Side-chain replacements in a minibinder against head decoration protein

The binder covered a largely helical patch of head decoration protein: an alanine-rich helix, flanked by polar loop residues and by strands bearing glutamate, isoleucine and arginine.

Target sequence: MQKVFNEGRHAAEFLLWEQGITYSRDNIVIVSGAGILKAGTVLGKITTGGKYKPSTATGSDGAQTAAAVLLYDVDATSADVKVAAITRGAEVNGKILAYDATVDDDAKKAAKAVQLAAVGIIVR

Starting minibinder, 63 residues: GEEEEFSEEEVKEVKDYIEDLFKDSGDKELYEFALELLKKNRNRMTRNMKIYMRYKKEEKELQ

At the start, binder Leu21, Phe22, Leu30, Phe33, Leu37, Met45, Met49 and Tyr52 lay along the target helix. Binder Arg44 and Asn48 hydrogen-bonded to its backbone, and binder Tyr55 to target Glu91 and Arg124.

Every structure and binding outcome here was computed, not measured. Each variant was compared with the parent, the best design up to that point, and its replacements were dropped unless noted. Below, target residues are marked as such, and all others belong to the binder.

Variant 1 changed Phe6 to Met and Asp24 to Lys, and was predicted to bind much more weakly. Neither loop residue had consistently touched the target, and the variant could not be placed reliably. The charge reversal at position 24 may have unsettled the binder, but the contacts offered no explanation.

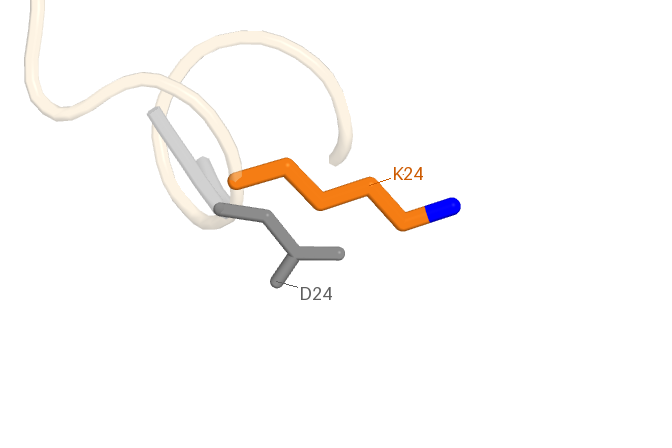
Asp24 to Lys, overlaid on the parent's pose, with the old side chain gray and the new one orange; target residues, blue in close-ups, are too distant to appear. Here and below, any dashes link polar atoms that lie close in one sampled model; the text counts only contacts that most of the models share.

Variant 2 combined Glu3 to Asp, Phe33 to Gln and Leu35 to Met, and came out far ahead in the prediction. In helix 2, Phe33 had rested on target Thr65 and Gln115, whereas Gln33 only grazed target Gln64 and Gln115. Leu37 now reached target Thr65, and Met49 target Ala117. A flexible amide may have suited this polar edge better than a ring, although positions 3 and 35, both off the interface, could also have contributed. This became the parent.

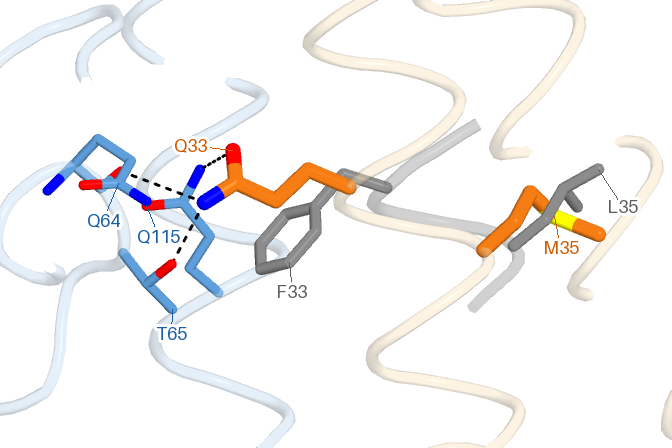
Phe33 to Gln and Leu35 to Met, with target Gln64, Thr65 and Gln115.

Variant 3, Leu30 to Glu with Glu59 to Leu, fell far behind in the prediction. Leu30, in helix 2, had lain against target Lys108 and Ala111. Glutamate kept only the alanine contact, and Met49 lost target Ala117. Holding a carboxylate against a methyl group was probably costly. Position 59 stayed clear of the target.

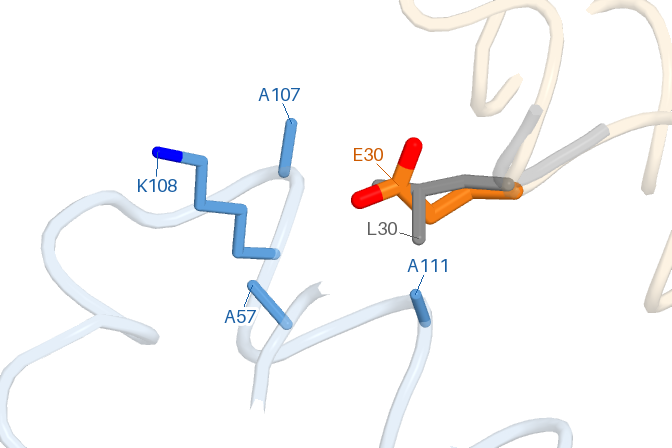
Leu30 to Glu, with target Ala107, Lys108 and Ala111.

With Leu30 to Phe and Ala34 to Leu, variant 4 was predicted to bind more weakly. Phe30 left the target helix for target Ala57 and Thr58. Where Ala34 had just brushed target Val114, Leu34 covered target Ala111, Val114 and Gln115, but Tyr55 lost its hydrogen bond to target Arg124. Two enlarged side chains a turn apart may have crowded each other.

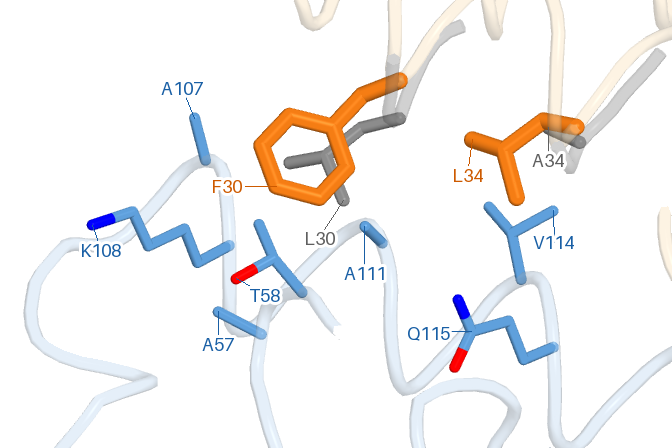
Leu30 to Phe and Ala34 to Leu, with target Ala57, Thr58, Ala111, Val114 and Gln115.

Variant 5 carried Leu30 to Ile and Asn41 to His, and came out behind in the prediction. Ile30 kept target Ala111 but not target Lys108, and loop residue 41 gave up a faint contact with target Ala118. Phe22 and Ile51 gained contacts, while Leu37 and Met49 lost some. Isoleucine branches nearer the backbone than leucine, so shape may have mattered as well as hydrophobicity.

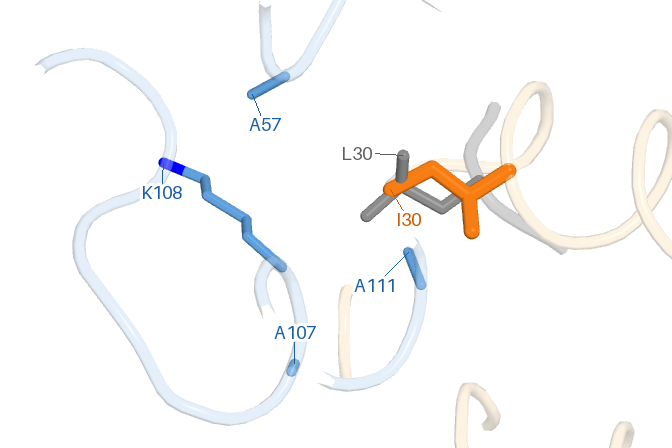
Leu30 to Ile, with target Ala57, Lys108 and Ala111.

In variant 6, Phe6 to Glu and Gln33 to Phe weakened predicted binding. Position 6 remained off the interface. The restored ring returned to target Thr65 and Gln115, while Leu37 lost target Thr65 and Tyr55 its hydrogen bond to target Arg124. This suggested that Phe33 competed with Leu37 for the same surface.

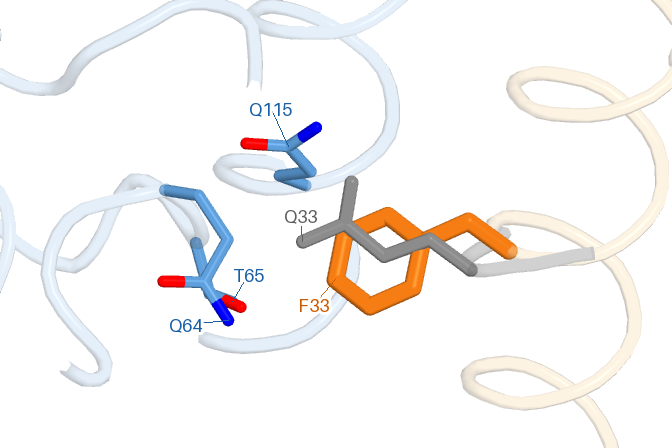
Gln33 to Phe, with target Gln64, Thr65 and Gln115.

Variant 7 paired Leu37 to Phe with Asn48 to Asp and was predicted to bind much more weakly. Leu37 had spanned target Thr65, Gln115 and Ala118, and Asn48, in helix 3, had hydrogen-bonded to the backbone of target Ala117. No dependable binding arrangement emerged. The ring may have been too bulky, and aspartate lacks asparagine's side-chain hydrogen-bond donor, so either replacement could have been responsible.

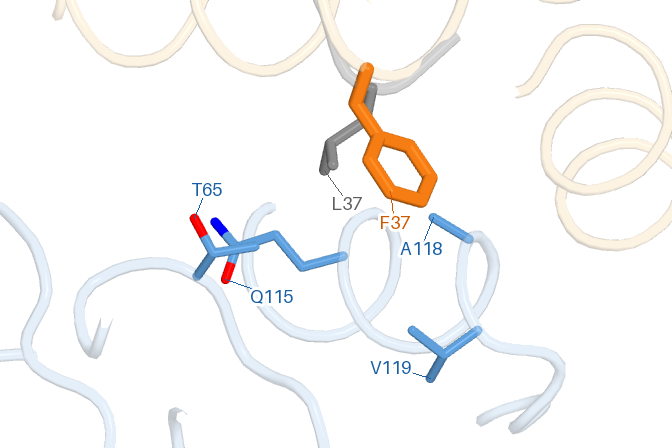
Leu37 to Phe, overlaid on the parent's pose, with target Thr65, Gln115 and Ala118.

Glu10 to Asp and Arg42 to Ile put variant 8 behind in the prediction. These positions, in helices 1 and 3, made no lasting contact before or after. Met45 gained target Val114 and Ile51 gained target Ile122, so the contacts did not explain the result. Both new residues favor helices less than those they replaced, which may have counted.

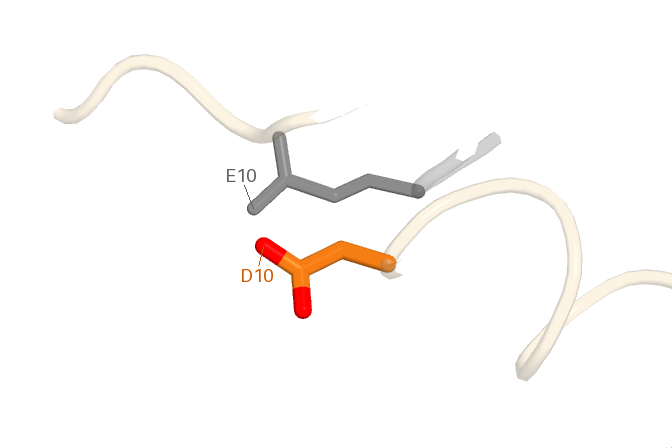
Glu10 to Asp, with no target residue near enough to draw.

Variant 9, Phe22 to Tyr with Arg44 to Tyr, was predicted to bind more weakly. Loop residue 22 stayed on target Ala111. In helix 3, the parent's Arg44 had leaned on target Val119, and Tyr44 reached target Gly120 as well. The added contact brought no net benefit, perhaps because of the lost charge or the new hydroxyl at a nonpolar site.

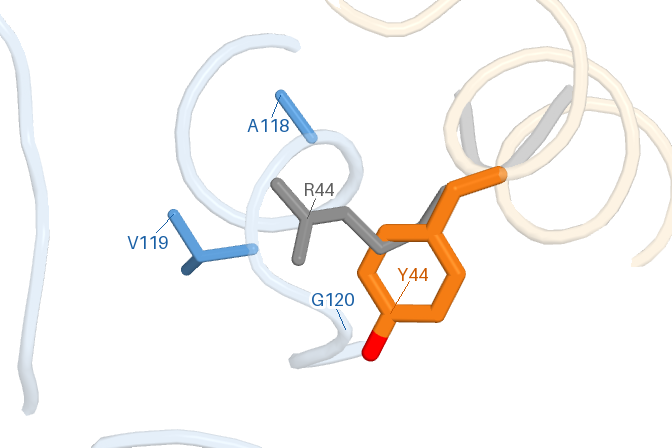
Arg44 to Tyr, with target Ala118, Val119 and Gly120.

Variant 10 introduced Asn41 to Tyr, Arg44 to Ile and Met45 to Phe, and trailed the parent in the prediction. Tyr41 remained marginal, and Ile44 exchanged target Val119 for glancing contacts. Phe45 kept target Ala118 and added target Val114, but Leu37 lost target Thr65 and Tyr55 its hydrogen bond to target Arg124. Extra bulk here may have disturbed the fit elsewhere.

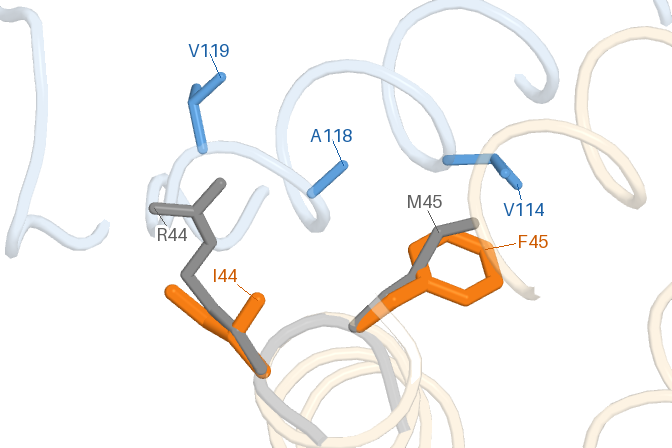
Met45 to Phe and Arg44 to Ile, with target Val114, Ala118 and Val119.

For variant 11, Leu30 to Met and Met45 to Ala, predicted binding was much weaker. Met30 kept leucine's contacts and added target Ala57, while Ala45 lost target Ala118 and only skimmed target Ala117. Despite gains elsewhere, Tyr55 lost its hydrogen bond to target Glu91 and its contact with target Ile122. Shortening residue 45 plausibly removed a support for helix 3.

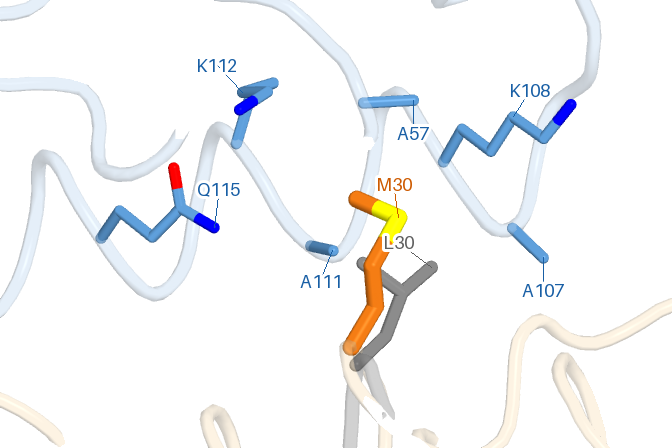
Leu30 to Met, with target Ala57, Lys108 and Ala111.

Variant 12 changed Lys12 to Gln and Gln33 to Phe, and came out far behind in the prediction. As in variant 6, Phe33 settled on target Thr65 and Gln115, with the same losses at Leu37 and Tyr55. Met49 also left target Ala117. The repetition strengthened the case against the ring, although residue 12, in helix 1 and off the interface, may have added to the drop.

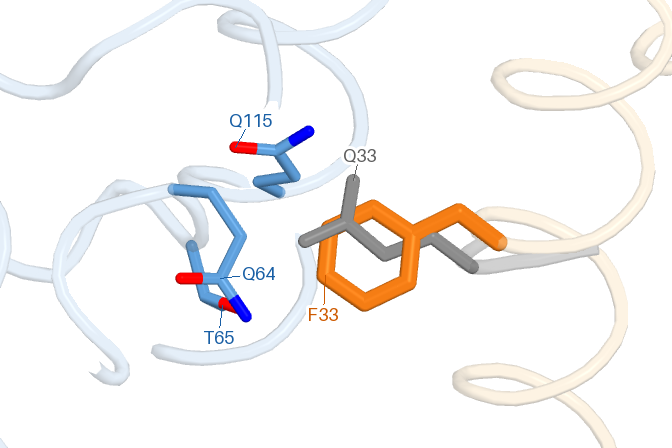
Gln33 to Phe, beside target Gln64, Thr65 and Gln115.

With Gln33 to Tyr and Arg44 to Ile, variant 13 was predicted to bind much more weakly. Its position on the target was too uncertain for contacts to be read. Another ring at 33 may have crowded the polar edge, but Ile44 had also appeared in an earlier losing variant, so the cause remained open.

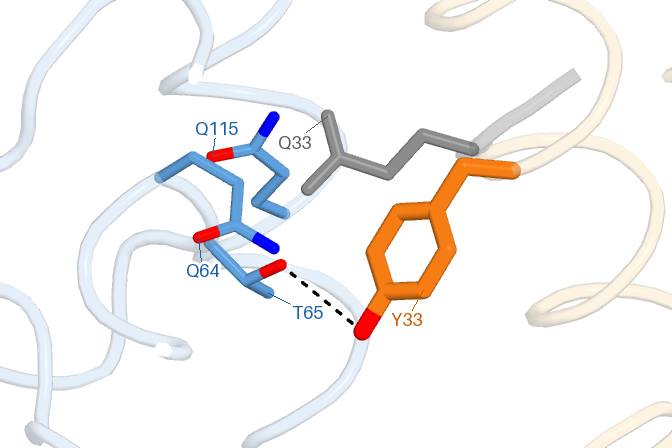
Gln33 to Tyr, with target Gln64, Thr65 and Gln115.

Variant 14, Gln33 to Gly with Tyr55 to His, came out about level in the prediction, and the parent stayed. Gly33 made no lasting contact. Tyr55, in helix 3, had hydrogen-bonded to target Glu91 and Arg124 and touched target Ile122, whereas His55 simply rested on the arginine. Unless glycine compensated, those hydrogen bonds were dispensable, which cautioned against blaming earlier setbacks on their loss alone.

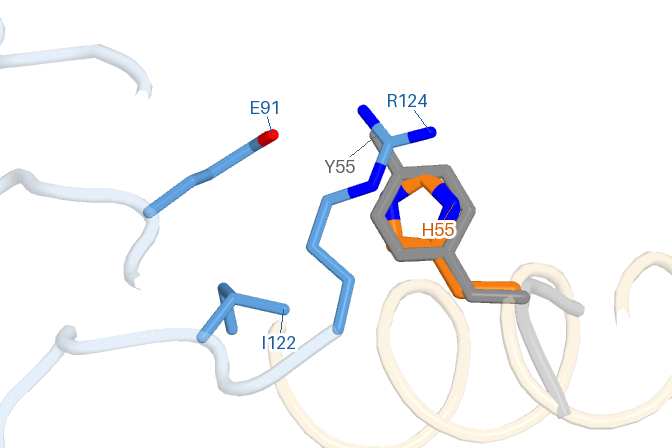
Tyr55 to His, with target Glu91, Ile122 and Arg124.

Leu30 to Phe and Asn48 to Val left variant 15 far behind in the prediction. No reliable complex was obtained. Valine's side chain could not reproduce the hydrogen bond from Asn48 to the backbone of target Ala117, a plausible cause, though the ring at 30 may also have fitted poorly beside target Lys108 and Ala111.

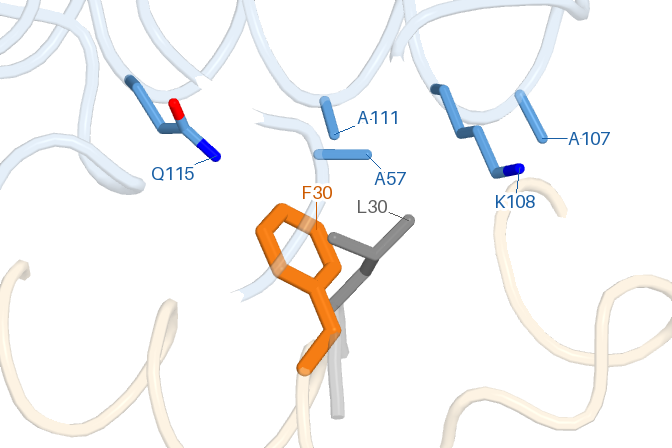
Leu30 to Phe, overlaid on the parent's pose, with target Lys108, Ala111 and Gln115.

Variant 16 combined Leu30 to Tyr with Leu37 to Val and was predicted to bind much more weakly. Tyr30 traded target Lys108 for target Gln115, and the shorter Val37 retained only target Ala118. The binder shifted, with Met49 and Tyr55 losing contacts as Ile18 and Ile51 gained them. Enlarging one leucine site while shrinking the other may have tilted helix 2.

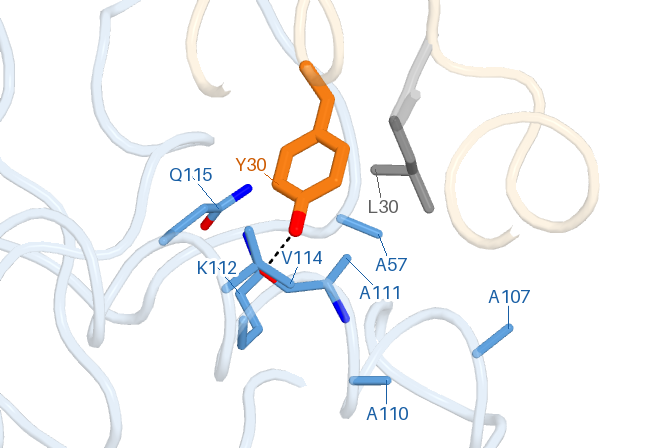
Leu30 to Tyr, with target Ala111, Val114 and Gln115.

In variant 17, Glu29 to His, Leu30 to Phe and Leu37 to Lys greatly weakened predicted binding. His29 lost glutamate's contact with target Thr58, Phe30 moved along to target Ala111, Val114 and Gln115, and Lys37 held only target Ala118. Phe22 came off target Ala111. A displaced ring and a charge at a leucine packing site were both plausible liabilities.

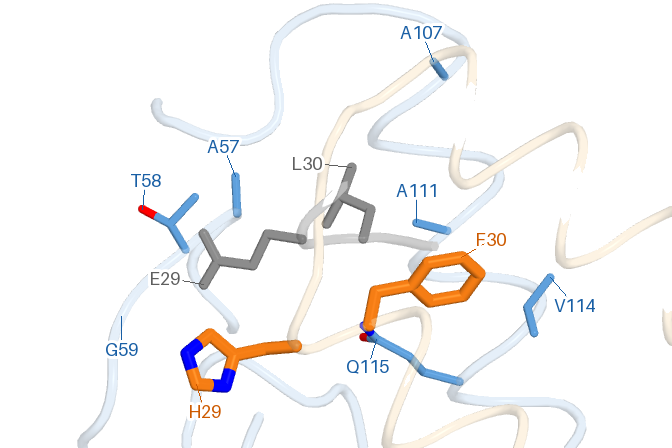
Leu30 to Phe and Glu29 to His, with target Thr58, Ala111, Val114 and Gln115.

Variant 18 carried Phe6 to Met and Asp27 to Gln, and was predicted to bind more tightly. In the loop before helix 2, Asp27 had scarcely reached target Ala107, whereas Gln27 lay against it. A longer, neutral side chain probably suited that nonpolar spot. Met6 stayed off the interface, though its effect was not isolated. Both replacements passed into the new parent.

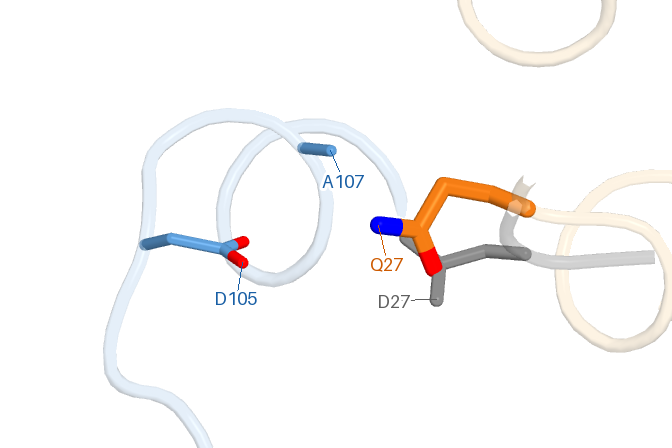
Asp27 to Gln, with target Asp105 and Ala107.

Variant 19, Tyr17 to Phe with Ser25 to Pro, came out ahead in the prediction, and both replacements were kept. Neither residue 17 in helix 1 nor residue 25 in the following loop engaged the target before or after, so contacts did not account for the gain. Proline may have stiffened the loop, or phenylalanine improved the binder's internal packing.

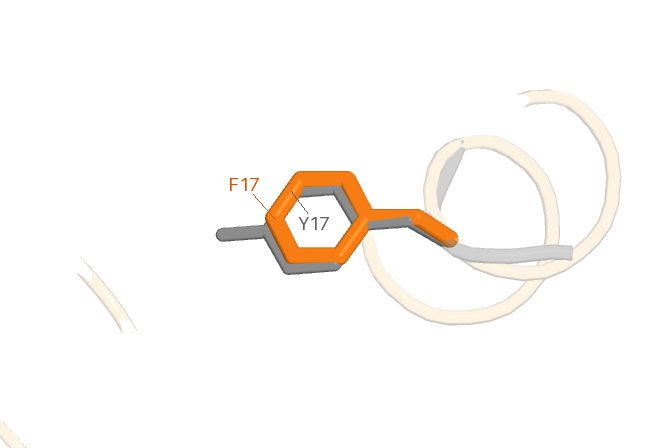
Tyr17 to Phe, with no target residue close enough to show.

Variant 19 was the best design overall. It had a confidently modelled interface and was predicted to bind much more tightly than the starting design. It carried Glu3 to Asp, Phe6 to Met, Tyr17 to Phe, Ser25 to Pro, Asp27 to Gln, Phe33 to Gln and Leu35 to Met.

Final sequence: GEDEEMSEEEVKEVKDFIEDLFKDPGQKELYEQAMELLKKNRNRMTRNMKIYMRYKKEEKELQ

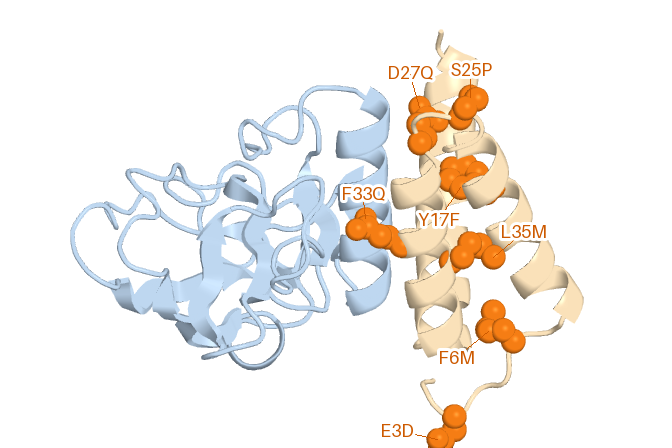
The final complex, with the target pale blue, the binder pale orange and side chains that differ from the start as orange spheres.

The predictions favored a binder that covered the target's alanine-rich helix with medium-sized nonpolar side chains: leucine at 30 by target Ala107 and Lys108, leucine at 37 by target Thr65 and Gln115, and methionine at 45 over target Ala118. They also favored asparagine at 48, hydrogen-bonded to the backbone of target Ala117. Leu21, Phe22, Glu29, Met49, Ile51, Tyr52 and Tyr55 completed the interface, with histidine apparently tolerated at 55. At the edges, the favored designs had neutral, flexible glutamine at 27 and 33.

Because replacements always came in groups, these preferences remained inferences. The predictions went against variants with rings at 30, 33 or 37, charges at 30 or 37, shortened side chains at 37 or 45, or no amide at 48. Added bulk often made new contacts while costing others, and the predictions favored keeping helices 2 and 3 seated together on the target.